The target is the YmaF family protein from Caloramator: MYHKHQFSGTSSYCEDHEHSYCSESTIGLNKTPHSHYLKGVTSFSNGHCHTFCITSEKDIQIPGGWHVHLYHGITDPFEGHTHNITGYTFSE

The starting antibody Fv, numbered sequentially along each chain, is: VH: EVQLVESGGGVVQPGGSLRLSCAVSGFTLSDDDMHWVRQAPGKGLDWVSLISRKDGDTYYADSVKGRFTISRDSSKNSLYLQMNSLRTEDTALYYCAKDSWYYSGGRSKYEYIWGQGTMVTVSS VL: DIQMTQSPSSLSASVGDRVTITCRASQSIKIILNWYQQKPGKAPKLLIYVADNLQSGVPSRFSGSGSGTDFTLTISSLQPEDFATYYCQQFRRTPLTFGPGTKVDIK

The predicted pose of the binder on its target:
Amino acid sequence: MYHKHQFSGTSSYCEDHEHSYCSESTIGLNKTPHSHYLKGVTSFSNGHCHTFCITSEKDIQIPGGWHVHLYHGITDPFEGHTHNITGYTFSE
Amino acid sequence: EVQLVESGGGVVQPGGSLRLSCAVSGFTLSDDDMHWVRQAPGKGLDWVSLISRKDGDTYYADSVKGRFTISRDSSKNSLYLQMNSLRTEDTALYYCAKDSWYYSGGRSKYEYIWGQGTMVTVSS
Amino acid sequence: DIQMTQSPSSLSASVGDRVTITCRASQSIKIILNWYQQKPGKAPKLLIYVADNLQSGVPSRFSGSGSGTDFTLTISSLQPEDFATYYCQQFRRTPLTFGPGTKVDIK
């Protein structure tokens, strides 16, 4: 069986601004262990936006047969800076 | 349902002023990026201005900087474009538009919604 | 400023034809590009966002591809209702420039 995770959050603050993001992971098999790619485009802030493409950590099992993924990475560099992107996916 | 309705267009002389309005419904005005985009008759789309969600930072095309001012009033659910020192090349159909990422039904979605436009004609 | 070009400026095609429209940015915009359709006398509507994501309610015959500076909109089997002008727009950095448009006429 296949699944995706929603994820959202706010990037680190850098160069007097921050970005939000809200996206879906790539499709993954219901197999332990597994990971997803998390890609997307940040919200528009300070006249621009960034792309990101990061690999999540392995699935973390939680009660009820659900799981989440920790993720941490950076946006693409643009105009001399990046932002950190860190959080947990929504469960699936 | 999201709706954007522009008004305030008309015919003015060069050097004149107009204020365009965009009445919105179906979303909170300050939660989304709001744009003005224009289209001269028989021509392509020309981005004019943006007011960013939350912080309200404003951005303008070079051709309108110093002459046009974008603003919003959340209490009236309205976006505005104050146009001063109008020129014949400003003649166009002016659209307002919104774009946002949002959750609905447990899923993230993107939208970019346009109004119907209001016509501005600048001629002597 | 990031300048956008499109090719061709216009084309005529028959129903059922595969139609390809290209868009080029003057510098890398990664994947931060939207495609819009505008039918005569109507406001534009979003077809594809972030290079290759099909908007809800848009027929699956439309697809987008590309990254960096070169982008493509494809209509796999042209239908009579696809008579329109198509625009790309970059969202990487203000001013949020549009391409000049590609007019598609159906024979």

All structures and outcomes here are computed predictions, not laboratory measurements.

What does heavy-chain Y103N do, given that this CDR-H3 tyrosine rests against the target's Q6, C22 and F90? The score is about level, and the parent stays. Asparagine reaches only Q6 but hydrogen-bonds to it, which may offset the lost packing.

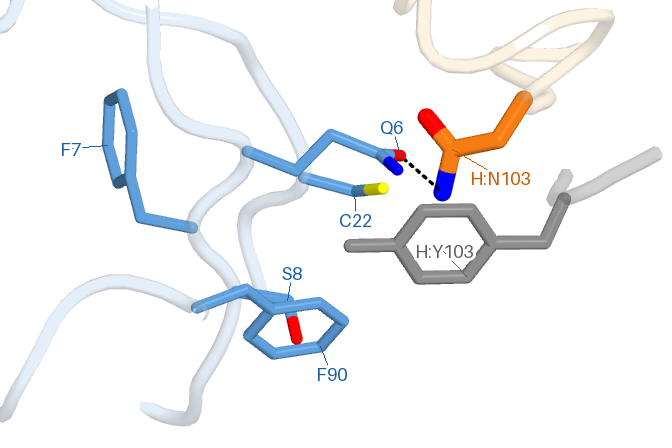
Heavy-chain Y103N near target Q6, C22 and F90, with the old side chain gray, the new one orange and target residues blue. Each close-up shows one of several predicted models, with close polar atoms joined by dashes; some don't hold up in repeat predictions, and the text doesn't count them.

How does heavy-chain D33E fare, where the CDR-H1 aspartate just grazes target F44? The predicted effect is neutral, so the swap is dropped. The longer glutamate lies against F44, and heavy-chain K54 gains a salt bridge to target E18, yet neither brings a net benefit.

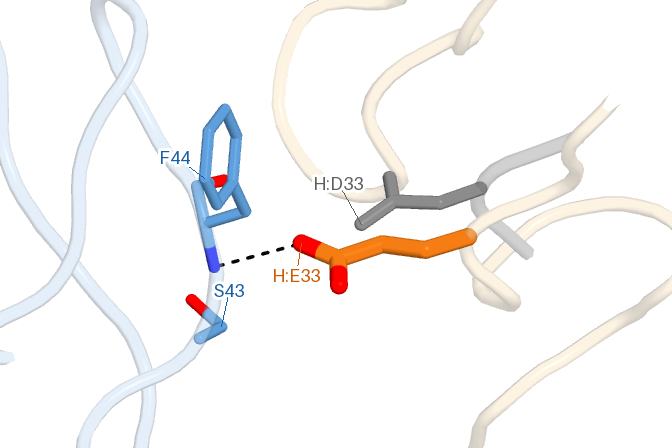
Heavy-chain D33E beside target S43 and F44.

What follows from light-chain R93N in CDR-L3? The arginine hydrogen-bonds to the backbone of target N46 and G47, touches G47 and F78, and forms a salt bridge with E79. The mutant is inferior by the score and is set aside. It cannot be placed reliably on the target, plausibly because short, neutral asparagine cannot span both loops or pair with the acid.

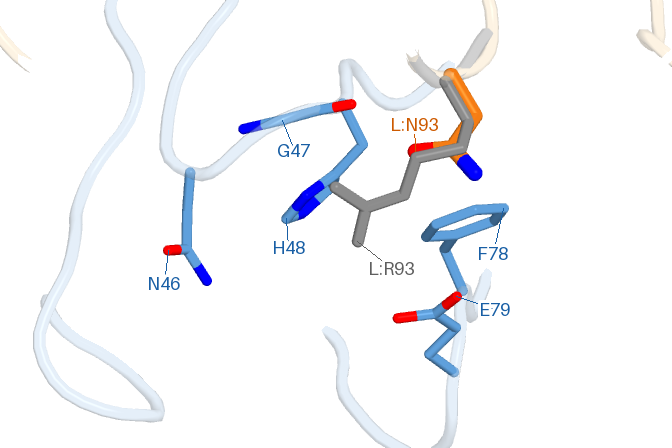
Light-chain R93N with target N46, G47, F78 and E79.

What happens when heavy-chain D33G/G106S joins light-chain I31N/L96S? In that order, the old residues brush target F44, brush Q6, contact V41 and T51, and contact F44. The predicted effect is strongly negative, and the parent stands. No dependable pose emerges. Making two hydrophobic contact residues polar is a likely cause, though no single swap can be blamed.

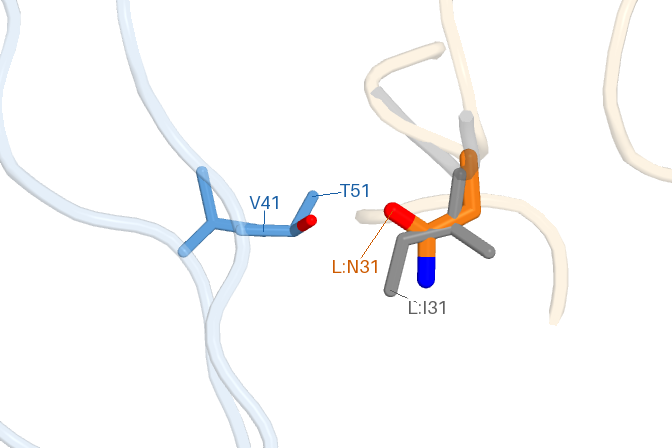
Light-chain I31N near target V41 and T51.

What about light-chain T94A, where threonine touches target F44 and shares a backbone hydrogen bond with G47? This mutant is superior by the score and becomes the parent. Alanine keeps the backbone bond but loses F44, while light-chain I31 and R93 also shed contacts. The contacts do not explain the gain, though the threonine side chain appears dispensable.

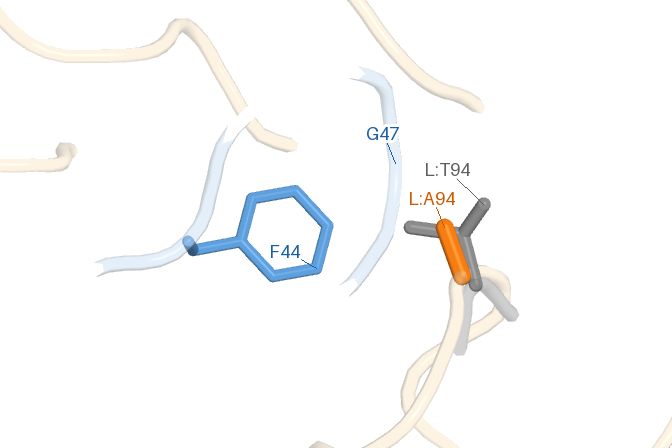
Light-chain T94A beside target F44 and G47.

How does heavy-chain Y103L compare, with the tyrosine now touching target Q6 and F90? The score hardly moves, and tyrosine stays. Leucine contacts C22 and F90 but not Q6, apparently an even trade.

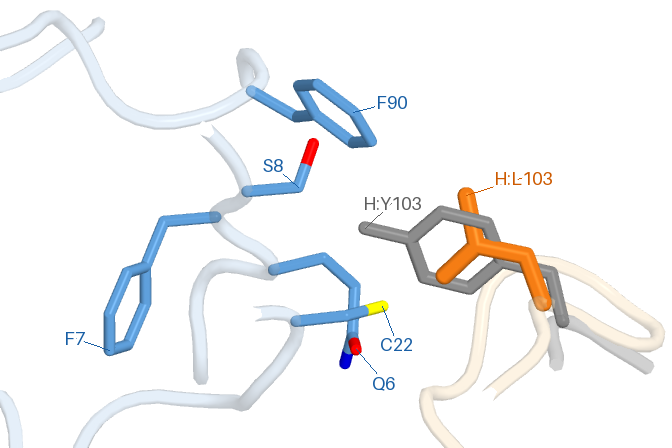
Heavy-chain Y103L near target Q6, C22 and F90.

What comes of heavy-chain L50M/S104A/K109G with light-chain I31T? L50 in CDR-H2 meets target F44, I31 in CDR-L1 meets V41, and the two CDR-H3 residues have no lasting contact. The predicted effect is positive, and all four swaps carry forward. Methionine retains F44, threonine skims T51, and A104 and G109 stay clear of the target. Heavy-chain W101 and S108 gain packing with target V41 and E24, and light-chain I32 with H50, although heavy-chain Y103 loses F90 and S108 its bonds to Q6. CDR-H3 may have settled differently, but the credit belongs to the set.

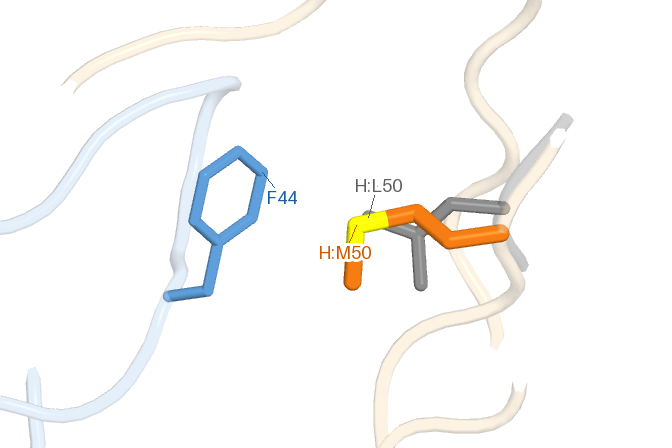
Heavy-chain L50M against target F44.

Where does heavy-chain Y103G/S108P with light-chain F91L/R92L lead? Y103 touches target Q6, S108 hydrogen-bonds to E24, and F91 leans on C49. R92 bonds to the backbone of C49, lies against F78 and pairs with D76. The mutant is inferior by the score and is discarded. Glycine loses Q6, proline touches E24 without bonding, and L91 only grazes F44 and C49. L92 keeps the backbone-to-backbone bond but not the salt bridge. Any of these losses could contribute.

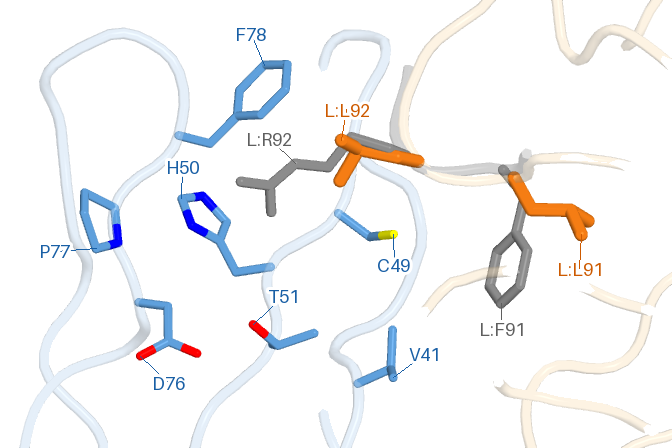
Light-chain F91L/R92L near target C49, D76 and F78.

And light-chain T31S/V50F/R92Q/R93K? T31 skims target T51, V50 in CDR-L2 contacts V41, and the arginines both touch F78 while pairing with D76 and E79 respectively. The predicted effect is negative, so the parent is retained. S31 and F50 keep their partners, lysine preserves the E79 salt bridge, and glutamine still bonds to C49. The D76 salt bridge disappears, making it a suspect, but several neighboring light-chain contacts go too.

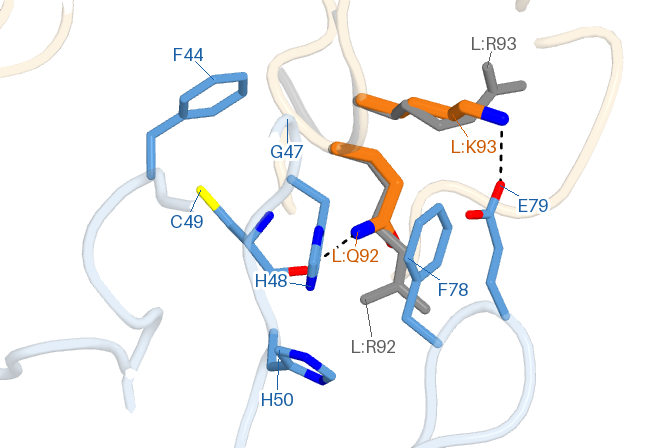
Light-chain R92Q/R93K near target C49, F78 and E79.

What is the result of heavy-chain M50K/Y59N/R107N with light-chain L96D? M50, Y59 and L96 all surround target F44, with Y59 also touching N46 and G47 and bonding to their backbone. R107 brushes E24. By the score this mutant is inferior, and it goes no further. Lysine still reaches F44, but N59 and D96 make only glancing contact, as does N107 near target K4 and E24. Charged and polar groups probably make a poor surround for a phenyl ring, though the swaps are not separated.

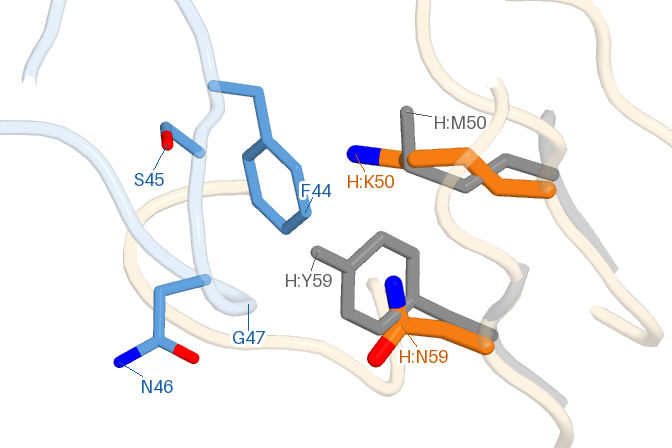
Heavy-chain M50K/Y59N around target F44, N46 and G47.

What does heavy-chain Y59F do alone, removing the hydroxyl that bonds to the backbone of target N46 and G47? The predicted effect is negligible, and the parent is unchanged. Phenylalanine loses those bonds but still covers F44, N46 and G47, suggesting that the ring matters more than the hydroxyl.

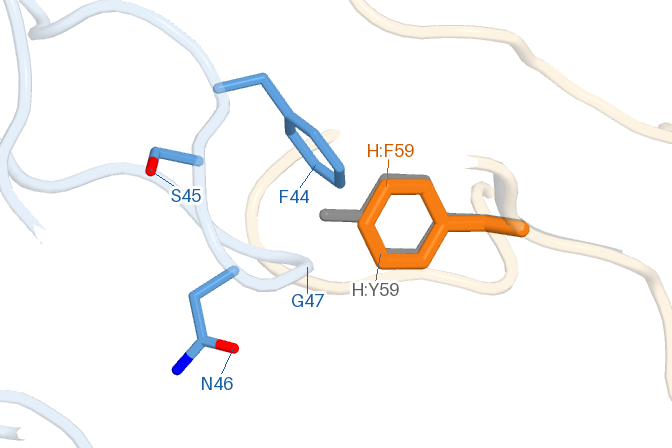
Heavy-chain Y59F beside target F44, N46 and G47.

How does heavy-chain Y103L fare in the current parent, whose tyrosine touches only target Q6? Here it is superior by the score and is adopted. Leucine contacts Q6, C22 and F90 together, while heavy-chain G105 and R107 gain backbone hydrogen bonds to Q6. The same swap was neutral earlier, so its value seems to depend on the intervening swaps, perhaps through the shape of CDR-H3.

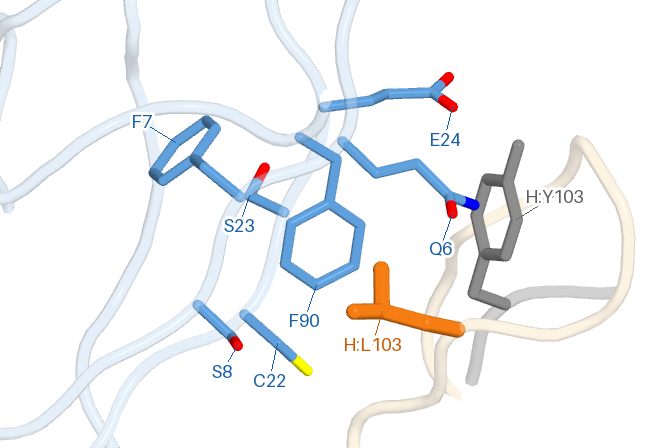
Heavy-chain Y103L among target Q6, C22 and F90.

What if light-chain R92V alone replaces the arginine that engages target C49, D76 and F78? The predicted effect is negative, and arginine stays. Valine keeps F78 and the backbone-to-backbone bond with C49, but loses the other C49 bond and the D76 salt bridge. Light-chain K30 also loses T51 and D76. Leucine, glutamine and valine here all lack that salt bridge and all occur in inferior mutants, which suggests the positive charge matters.

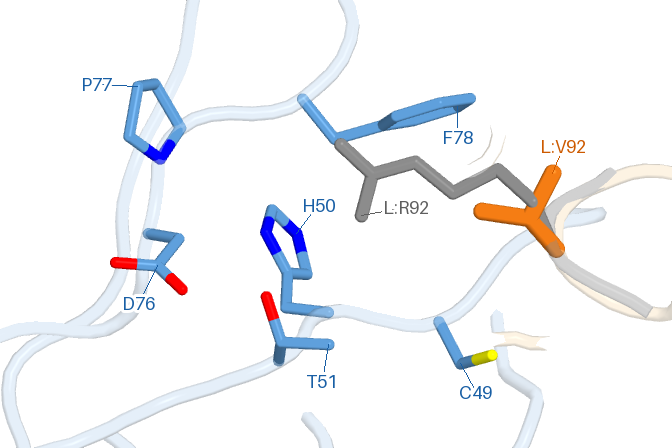
Light-chain R92V near target C49, D76 and F78.

How does light-chain L96F turn out, where leucine sits against target F44? It proves inferior by the score and is not kept. The new ring touches F44, as light-chain F91 now does, but heavy-chain M50 and Y59 both lose it. The added bulk probably crowds the pocket that the two chains share.

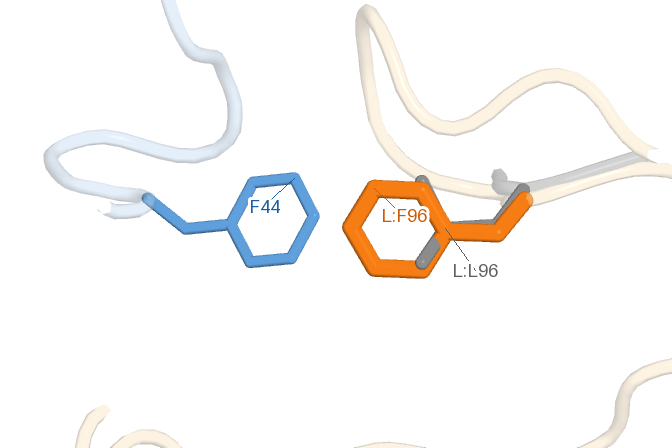
Light-chain L96F against target F44.

What does the charge reversal heavy-chain R107E do, where arginine bonds to target Q6 through its backbone? The score is essentially unchanged, so the parent remains. Glutamate makes the same bond, which likely explains why the charge matters little.

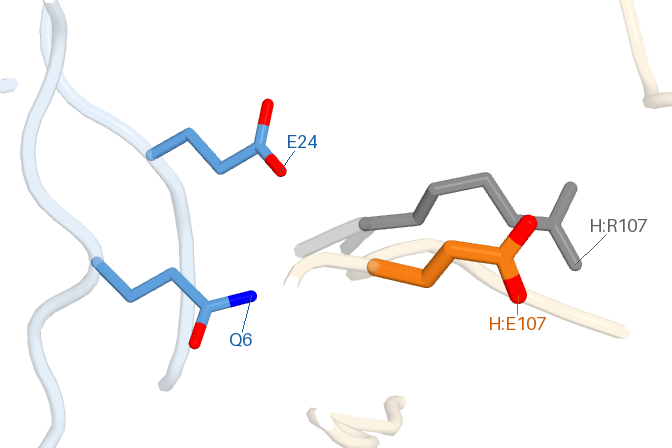
Heavy-chain R107E near target Q6 and E24.

The best design combines heavy-chain L50M/Y103L/S104A/K109G with light-chain I31T/T94A. It is far superior to the start by the score, and its predicted interface is moderately confident.

Its sequence is: VH: EVQLVESGGGVVQPGGSLRLSCAVSGFTLSDDDMHWVRQAPGKGLDWVSMISRKDGDTYYADSVKGRFTISRDSSKNSLYLQMNSLRTEDTALYYCAKDSWYLAGGRSGYEYIWGQGTMVTVSS VL: DIQMTQSPSSLSASVGDRVTITCRASQSIKTILNWYQQKPGKAPKLLIYVADNLQSGVPSRFSGSGSGTDFTLTISSLQPEDFATYYCQQFRRAPLTFGPGTKVDIK

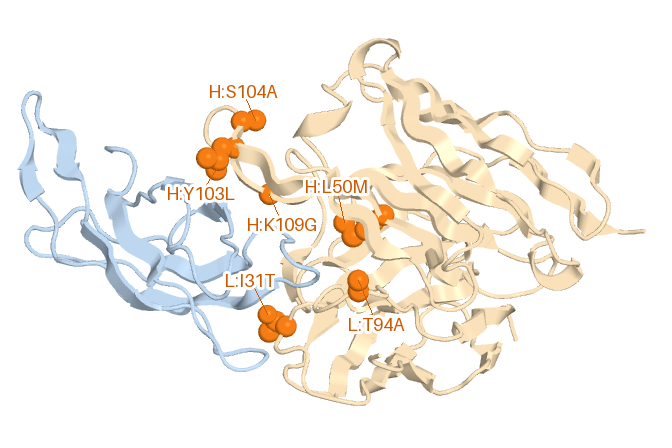
The final complex, with the target pale blue, the binder pale orange and side chains that differ from the start as orange spheres.

The predictions favor a snug, nonpolar surround for target F44: methionine at heavy-chain 50, an aromatic ring at heavy-chain 59 and leucine at light-chain 96. Beside it, they favor arginines at light-chain 92 and 93, facing target D76 and E79, and a small alanine at 94, with the CDR-L3 backbone bonding to target C49 and G47. Hydrophobic heavy-chain W101 and light-chain I32 and V50 cover target V41. In the final CDR-H3, leucine suits heavy-chain 103 against target Q6, C22 and F90, while 107 tolerates either charge. The predictions argue against neutralizing either CDR-L3 arginine or enlarging light-chain 96 and, less certainly, against placing polar or charged side chains at the three positions enclosing F44.